Designing a minibinder against an RNA-binding protein from Bacilli

Our target is an RNA-binding protein from Bacilli, or possibly one domain of it. The site we are looking at spans helices, strands and loops, and mixes acidic side chains with aromatic and other nonpolar ones.

Here is the target: MIETYWKDFCQKNNLDLPIPEAWMFGDGTKEMGDELSALVLEGKKTATCSAHRLYEVRNEAIPKKGQYDIILNGDNEPVAIIQIESLELIKMDEVTPEFAAKEGEGDLSYDYWYRVHEEFFTNEFASLNLSFSTDEMLVCEIFQVIYQ

And here is our starting binder, 71 residues long: NKRAARRMYPYFKNKLPEYEKTDPETAERIRRFLSSDPSSDEGVEAFEELARLLRERGYPSASMKVPYEPD

The predicted pose of the binder on its target:
Amino acid sequence: MIETYWKDFCQKNNLDLPIPEAWMFGDGTKEMGDELSALVLEGKKTATCSAHRLYEVRNEAIPKKGQYDIILNGDNEPVAIIQIESLELIKMDEVTPEFAAKEGEGDLSYDYWYRVHEEFFTNEFASLNLSFSTDEMLVCEIFQVIYQ
Amino acid sequence: NKRAARRMYPYFKNKLPEYEKTDPETAERIRRFLSSDPSSDEGVEAFEELARLLRERGYPSASMKVPYEPD
Repeated sequence: MIETYWKDFCQKNNLDLPIPEAWMFGDGTKEMGDELSALVLEGKKTATCSAHRLYEVRNEAIPKKGQYDIILNGDNEPVAIIQIESLELIKMDEVTPEFAAKEGEGDLSYDYWYRVHEEFFTNEFASLNLSFSTDEMLVCEIFQVIYQ
Repeated sequence: NKRAARRMYPYFKNKLPEYEKTDPETAERIRRFLSSDPSSDEGVEAFEELARLLRERGYPSASMKVPYEPD
């Protein structure tokens, strides 16, 4: 299903590219995965962020501008291909309300974004025996849907 | 999802005392999750029930990238 979805995209666009990572936004539940993938398809979620330091800790490659990703719904079905339009390293305390709104979460406010992300990153770092502070660098991605 | 459950286990362990003071029902659901193996099917189910309760009570939830885990 995921492989066929990617091959259909490549055929329609005269591309011959290796299959990219497939993943869903959310908290790991079906309900949130369905909700956030719908926001992506509607154009209401066009950004995501992650903690820069954890890429090194986990020995993972940092995403790159122009990279493709396959977005799954809460049933792990492919529903979109996105492409990273821009990627910037920004301290969490320097993230703008405009970027926070593009993440498409909650009431779209900066205050909601800040509260949930500070709590999330603090927990994520603690699970790796690290301490998070709000001067940590975030990998801030803006993306566009290029295939449905 | 096992990856999300594993990532959130230490978070809820640290937050349990706060919920015990402010929301005993949520605290009970957290204890149920913490008493499970987050990598097991039972632990994932407990995590998902906890996440649903948190959403029902209006607690905020951050989004993350949850990699595909085939069966």

Every structure and binding effect here is computed rather than measured, and may be mistaken. Each mutant is made from the working design, our best so far, and swaps always refer to binder residues. At the outset, the model cannot place the binder on the target with confidence.

The Y11E+K65I mutant, set against the starting design, is predicted to be a weaker binder. It puts an acid in place of a ring in helix 1 and removes a positive charge from the binder's strand. Neither design docks reliably, so contacts cannot tell us why.

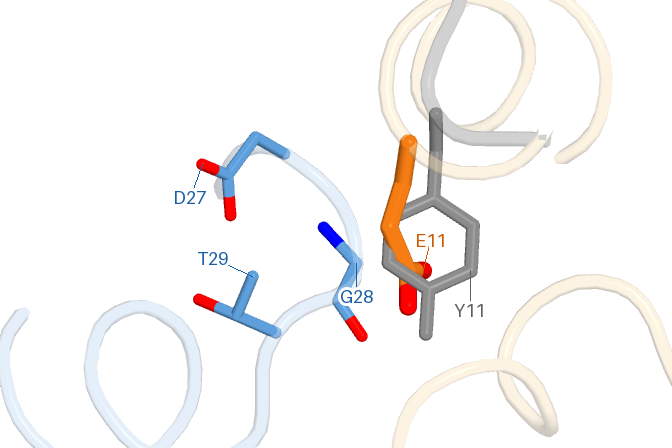
Y11E near target D27, G28 and T29, with the old binder laid onto the new pose, the old side chain gray, the new one orange and target residues blue. These views use one predicted model apiece and draw its polar contacts as dashes; the text goes by what most predictions agree on, which may be fewer bonds.

Owing to M8T+K65L+Y68L, the modelled complex weakens. These swaps fall in helix 1, the strand and a loop, and again we have no dependable interface to interpret.

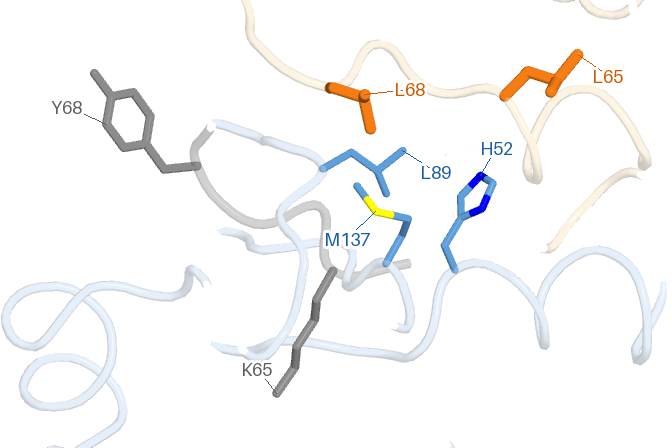
Y68L and K65L near target H52, L89 and M137, with the old binder laid onto the new pose.

Per the model, R7K+M8Y+S63I probably impairs recognition of the target. With helix 1 altered and a loop serine made nonpolar, the placement remains uncertain. We keep the starting sequence.

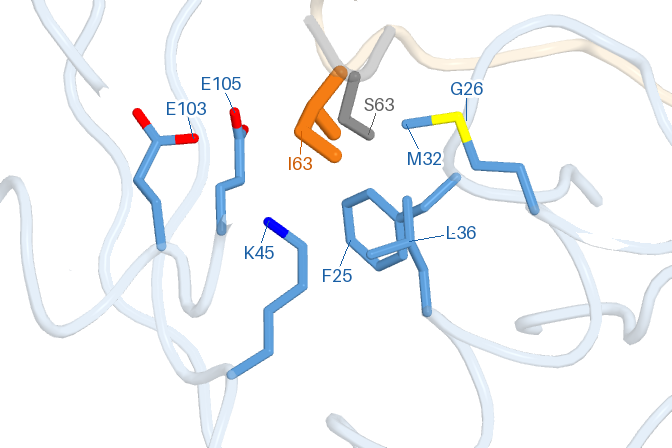
S63I among target F25, G26, M32, L36 and E105.

We assess N14H+A62P, and the binder is predicted to outperform the working design. It now takes a definite position. In helix 1, H14 hydrogen-bonds to target N123 and rests against target A126 and S127, while P62, in a loop, meets target V116, H117 and F120. Proline may stiffen that loop while offering a nonpolar surface, but we cannot divide the credit. We carry both swaps forward.

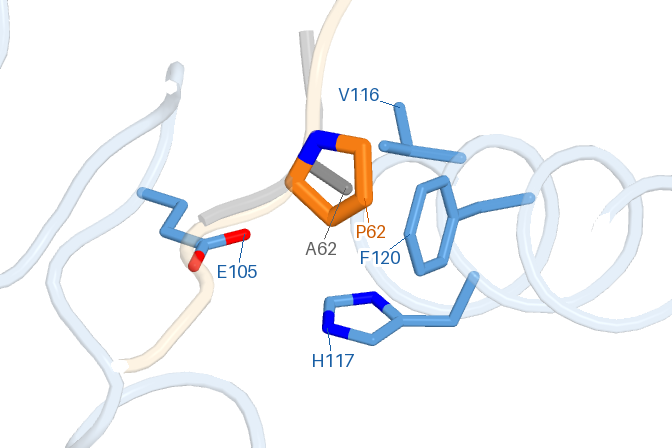
A62P beside target E105, V116, H117 and F120.

Given P67R, the model expects improved binding. The proline in the binder's strand only grazes target A22 and W23. Arginine lies against that tryptophan and forms salt bridges with target E21 and E60, so a long, positive side chain seems to suit an aromatic ring with acids nearby. R67 joins the working design.

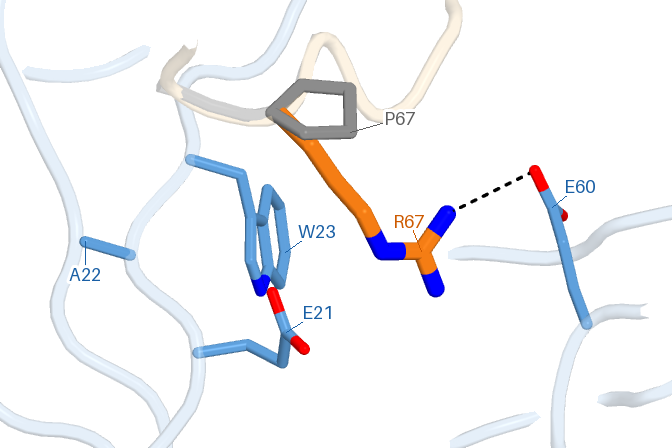
P67R with target E21, A22, W23 and E60.

Against the target, H14R+R67P+E69V is predicted to perform far worse than the working design. R14 still touches target A126 but loses target S127 and the hydrogen bond to target N123. Restoring P67 gives up the new salt bridges, and position 69 makes no lasting contact either way. Elsewhere, binder F47 gains target D27 and G28, while binder R7 and Y11 lose their packing against target R58 and E124, respectively. Undoing the previous swap probably explains part of the drop.

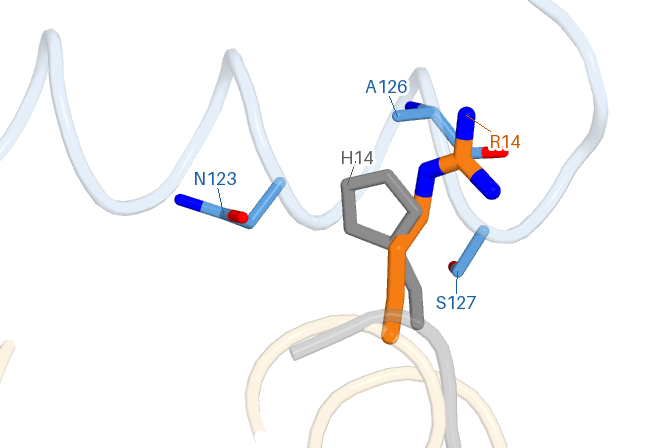
H14R beside target N123, A126 and S127.

The F47H+L54V mutant, set against the working design, is a stronger predicted binder. Both swaps are in helix 3, where position 47 only brushes target D27 and position 54 has no stable partner, before or after. The new contacts appear elsewhere: binder R52, R55 and P60 settle against target E31, M32 and E119, respectively. The effect may be indirect, through how the helix sits. We keep both swaps.

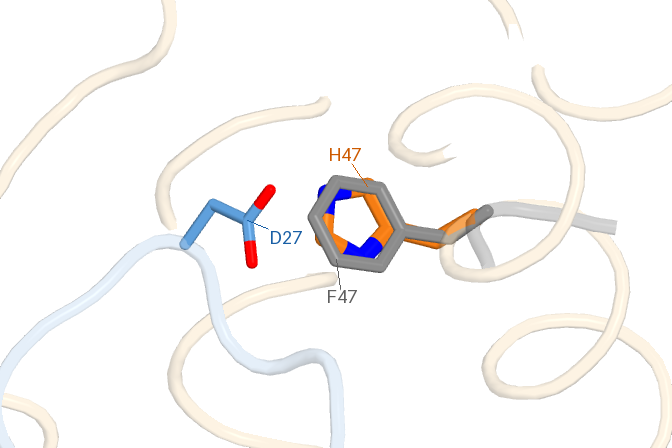
F47H near target D27.

Owing to H47F+S63R, the complex is expected to weaken. Position 47 still hardly reaches target D27. In the loop, S63 hydrogen-bonds to target E105, whereas arginine forms a salt bridge with it and also touches target V116 and H117. That looks attractive on paper, so the contacts do not explain the loss.

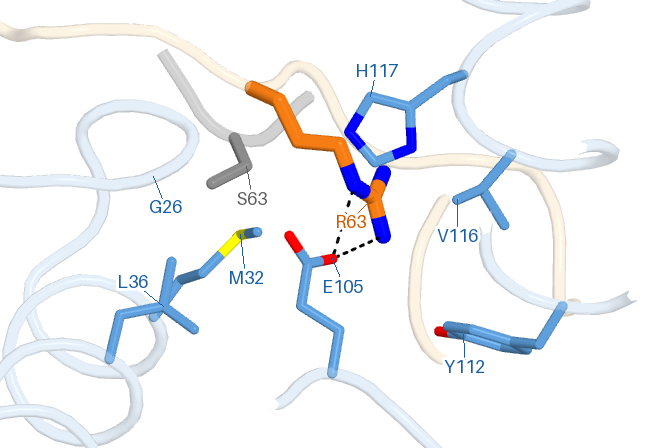
S63R among target M32, L36, E105, V116 and H117.

Per the model, R3S+K15L+E28A probably enhances recognition. Positions 3 and 28, in helices 1 and 2, have no persistent target contact in either form. L15 keeps the lysine's contact with target N123 but gives up its salt bridge to target E119, and binder R67 slips off target W23. Leucine and alanine favor helices, which might help, though the contacts show no clear reason for the gain. All three swaps enter the working design.

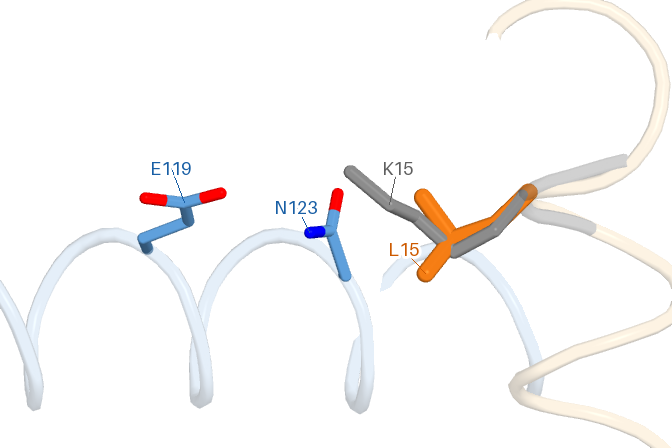
K15L beside target E119 and N123.

We assess S36F+D41P, and the binder is predicted to perform about like the working design. Neither the loop position, 36, nor the helix 3 position, 41, engages the target steadily before or after, which fits that result. We leave these swaps behind.

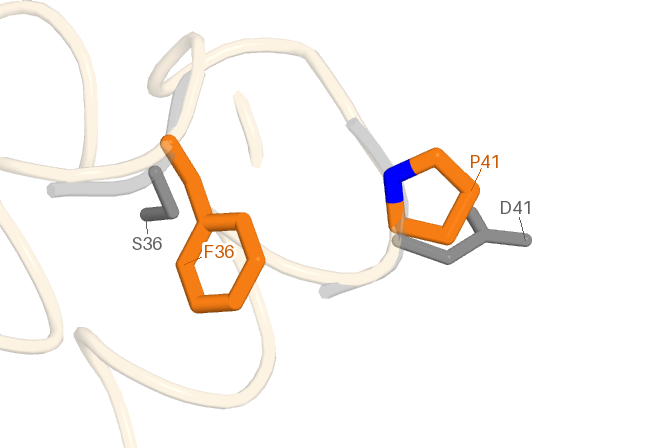
S36F and D41P, with no target residue close enough to draw.

Given N1M+M64I, the model expects greatly diminished binding. In the working design, N1 touches target G28, while the loop residue M64 lies against target D27 and F120 and makes a backbone hydrogen bond with target G26. The mutant cannot be placed reliably. Isoleucine branches close to the backbone and might disturb that fit, though either swap could be responsible.

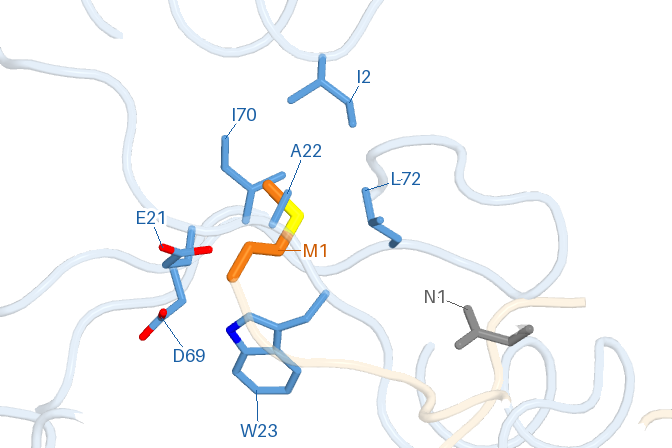
N1M near target I2, E21, A22, W23 and L72, with the mutant laid onto the earlier pose.

Against the target, M8I+R52Q+P62G is predicted to fare far worse than the working design, and its docking becomes uncertain. The original M8 and P62 both press on target F120, with P62 also touching target D27, and R52 forms a salt bridge with target E31. Reshaping the methionine, removing the charge and loosening the loop with glycine could each contribute.

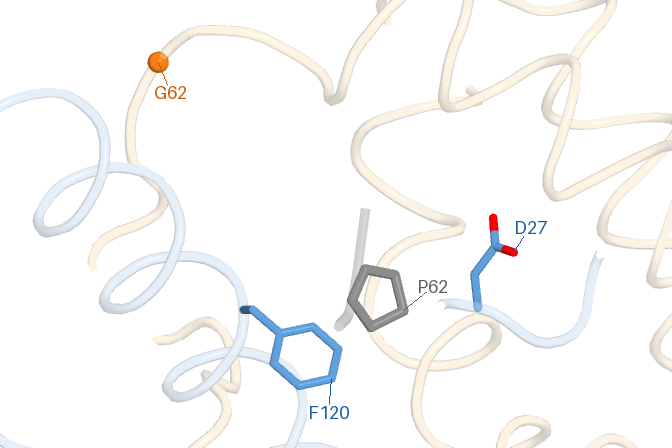
P62G near target D27 and F120, with the mutant laid onto the earlier pose.

The H14F+P62A mutant, set against the working design, is computed to be a much weaker binder. By this stage H14 touches just target A126 and S127, and phenylalanine keeps these and adds target N123. A62 holds on to target F120 but loses target D27. Binder S61 also leaves target M32, while binder Y68 gains target A22. A slacker loop is a plausible cause, but we cannot rule out the phenylalanine.

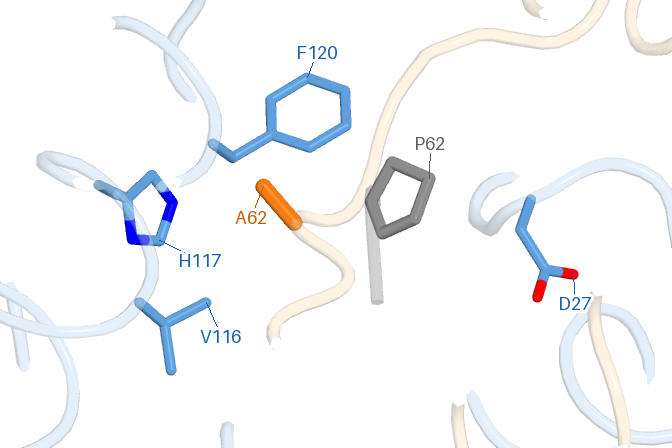
P62A with target D27, V116, H117 and F120.

Owing to Y11F+R52E, the modelled complex weakens sharply. Phenylalanine lacks the tyrosine's hydroxyl but still meets target F120, N123 and E124. At position 52, a salt bridge with target E31 gives way to neighboring negative charges. Repulsion is the likelier explanation, although neither swap is tested alone.

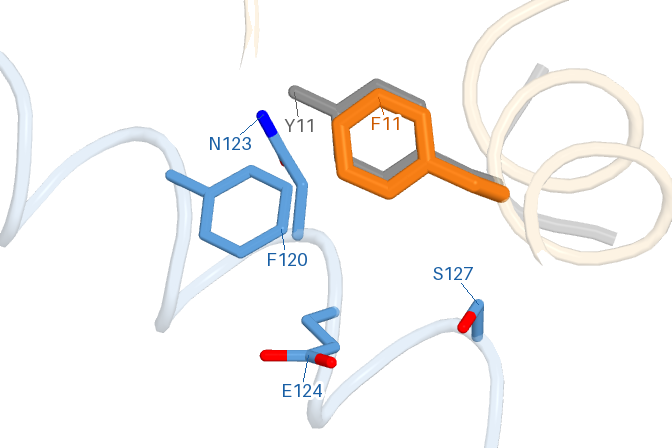
Y11F against target F120, N123, E124 and S127.

Per the model, H47W+S63F probably impairs recognition severely. H47 only skims target D27, and S63 sits lightly among target F25, G26, M32, L36, K45 and E105. With larger rings at both positions, no convincing placement emerges. Light contact, it seems, need not mean spare room.

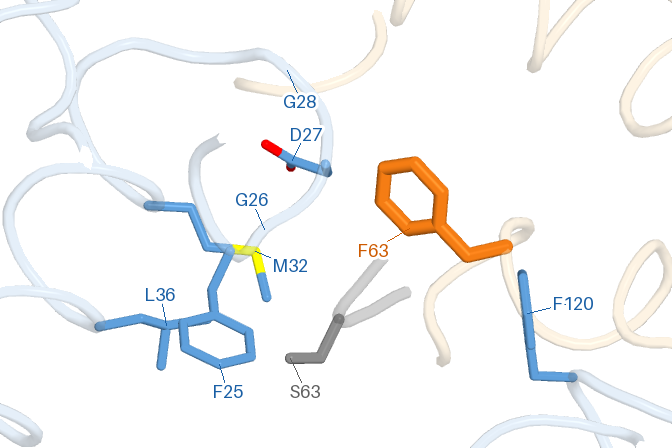
S63F among target F25, G26, M32, L36 and F120, with the mutant laid onto the earlier pose.

We assess Y11W, and the binder is predicted to underperform the working design. Tryptophan meets target F120, N123 and E124 just as tyrosine does, but binder S61 loses target M32. Here the cost belongs to a single swap, perhaps because the larger ring nudges the binder out of position.

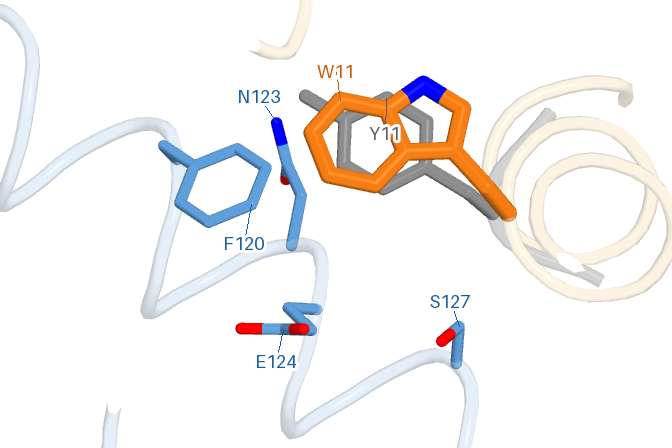
Y11W against target F120, N123, E124 and S127.

Given R7Q+S63F, the model expects much poorer binding. R7 forms a salt bridge with target E124 and lies against target R58 despite their like charges, whereas glutamine holds no stable contact. F63 reaches target V116 and F120, and binder Y68 gains target A22. The lost salt bridge, the added bulk in the loop, or both may outweigh those additions.

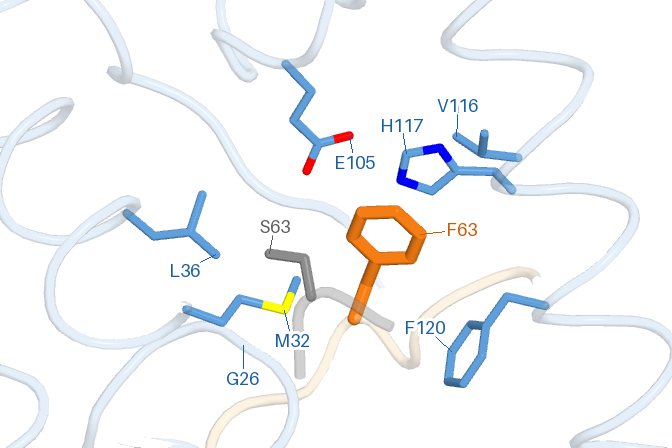
S63F among target M32, E105, V116, H117 and F120.

Against the target, R55K+Y68W is predicted to perform far worse than the working design. R55 lies along target M32 and forms a salt bridge with target E35, while the loop residue Y68 nestles against target I2, L72 and N76. Both swaps look conservative, yet the model can no longer settle on a placement. Shape may matter here as well as charge or aromatic character.

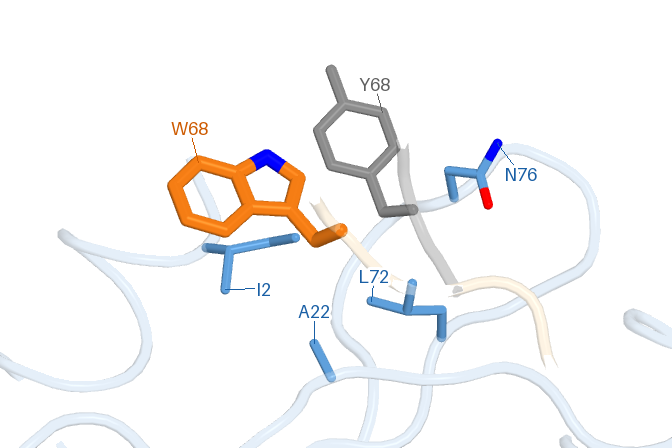
Y68W with target I2, A22, L72 and N76.

The R7K+R55Q mutant, set against the working design, is a far weaker predicted binder, with no trustworthy docking. It replaces the arginines that pair with target E124 and E35. Lysine keeps the charge but lacks arginine's broad hydrogen-bonding tip, and glutamine is neutral, so both pairings may suffer.

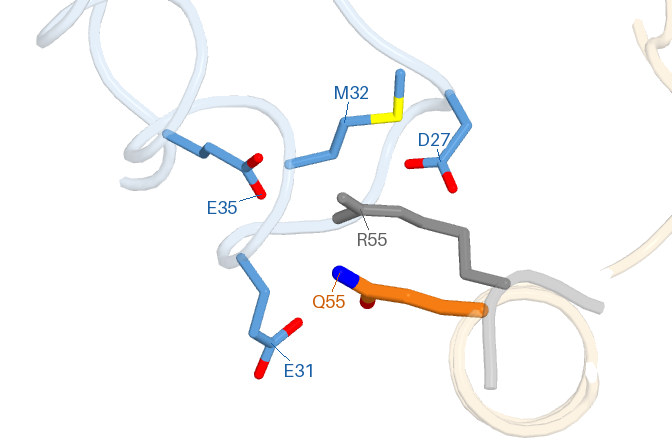
R55Q near target D27, E31, M32 and E35, with the mutant laid onto the earlier pose.

Our best design therefore carries R3S+N14H+K15L+E28A+F47H+L54V+A62P+P67R. It is predicted to bind far better than the start, and the model is confident of its interface.

Here is its sequence: NKSAARRMYPYFKHLLPEYEKTDPETAARIRRFLSSDPSSDEGVEAHEELARLVRERGYPSPSMKVRYEPD

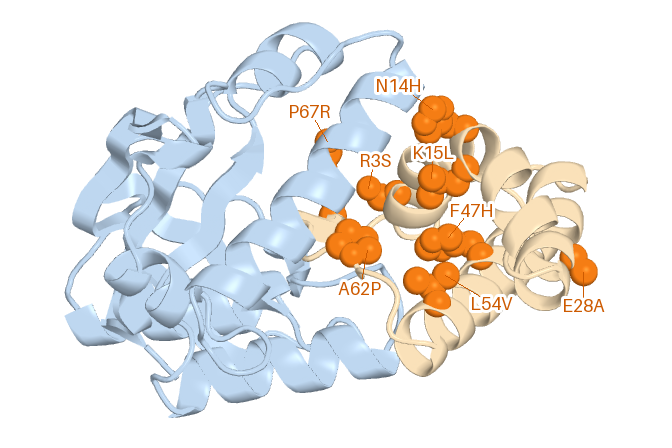
The whole final complex, with the target pale blue, the binder pale orange and side chains that differ from the start as orange spheres.

So what does this target want? The predictions favor nonpolar packing around target F120, supplied by binder M8, Y11, P62 and M64, with binder H14 and L15 along target N123, A126 and S127. They favor positive side chains facing acids: binder R7, R52, R55 and K65 opposite target E124, E31, E35 and E141, respectively. The backbones of binder M64 and V66 hydrogen-bond to target G26 and M24, and binder Y68 covers target I2, L72 and N76. Arginine at binder position 67 helps when introduced, although it is not among the final contacts.

As for what to avoid in the binder, the predictions argue most directly against tryptophan at 11. From combined swaps, and so less certainly, they also disfavor bulky residues at 63, an acid at 52, and replacing P62, M64 or the arginines at 7, 52 and 55. They favor a small serine beside the loop proline, close packing on the target's phenylalanine, and arginines reaching its acidic helices.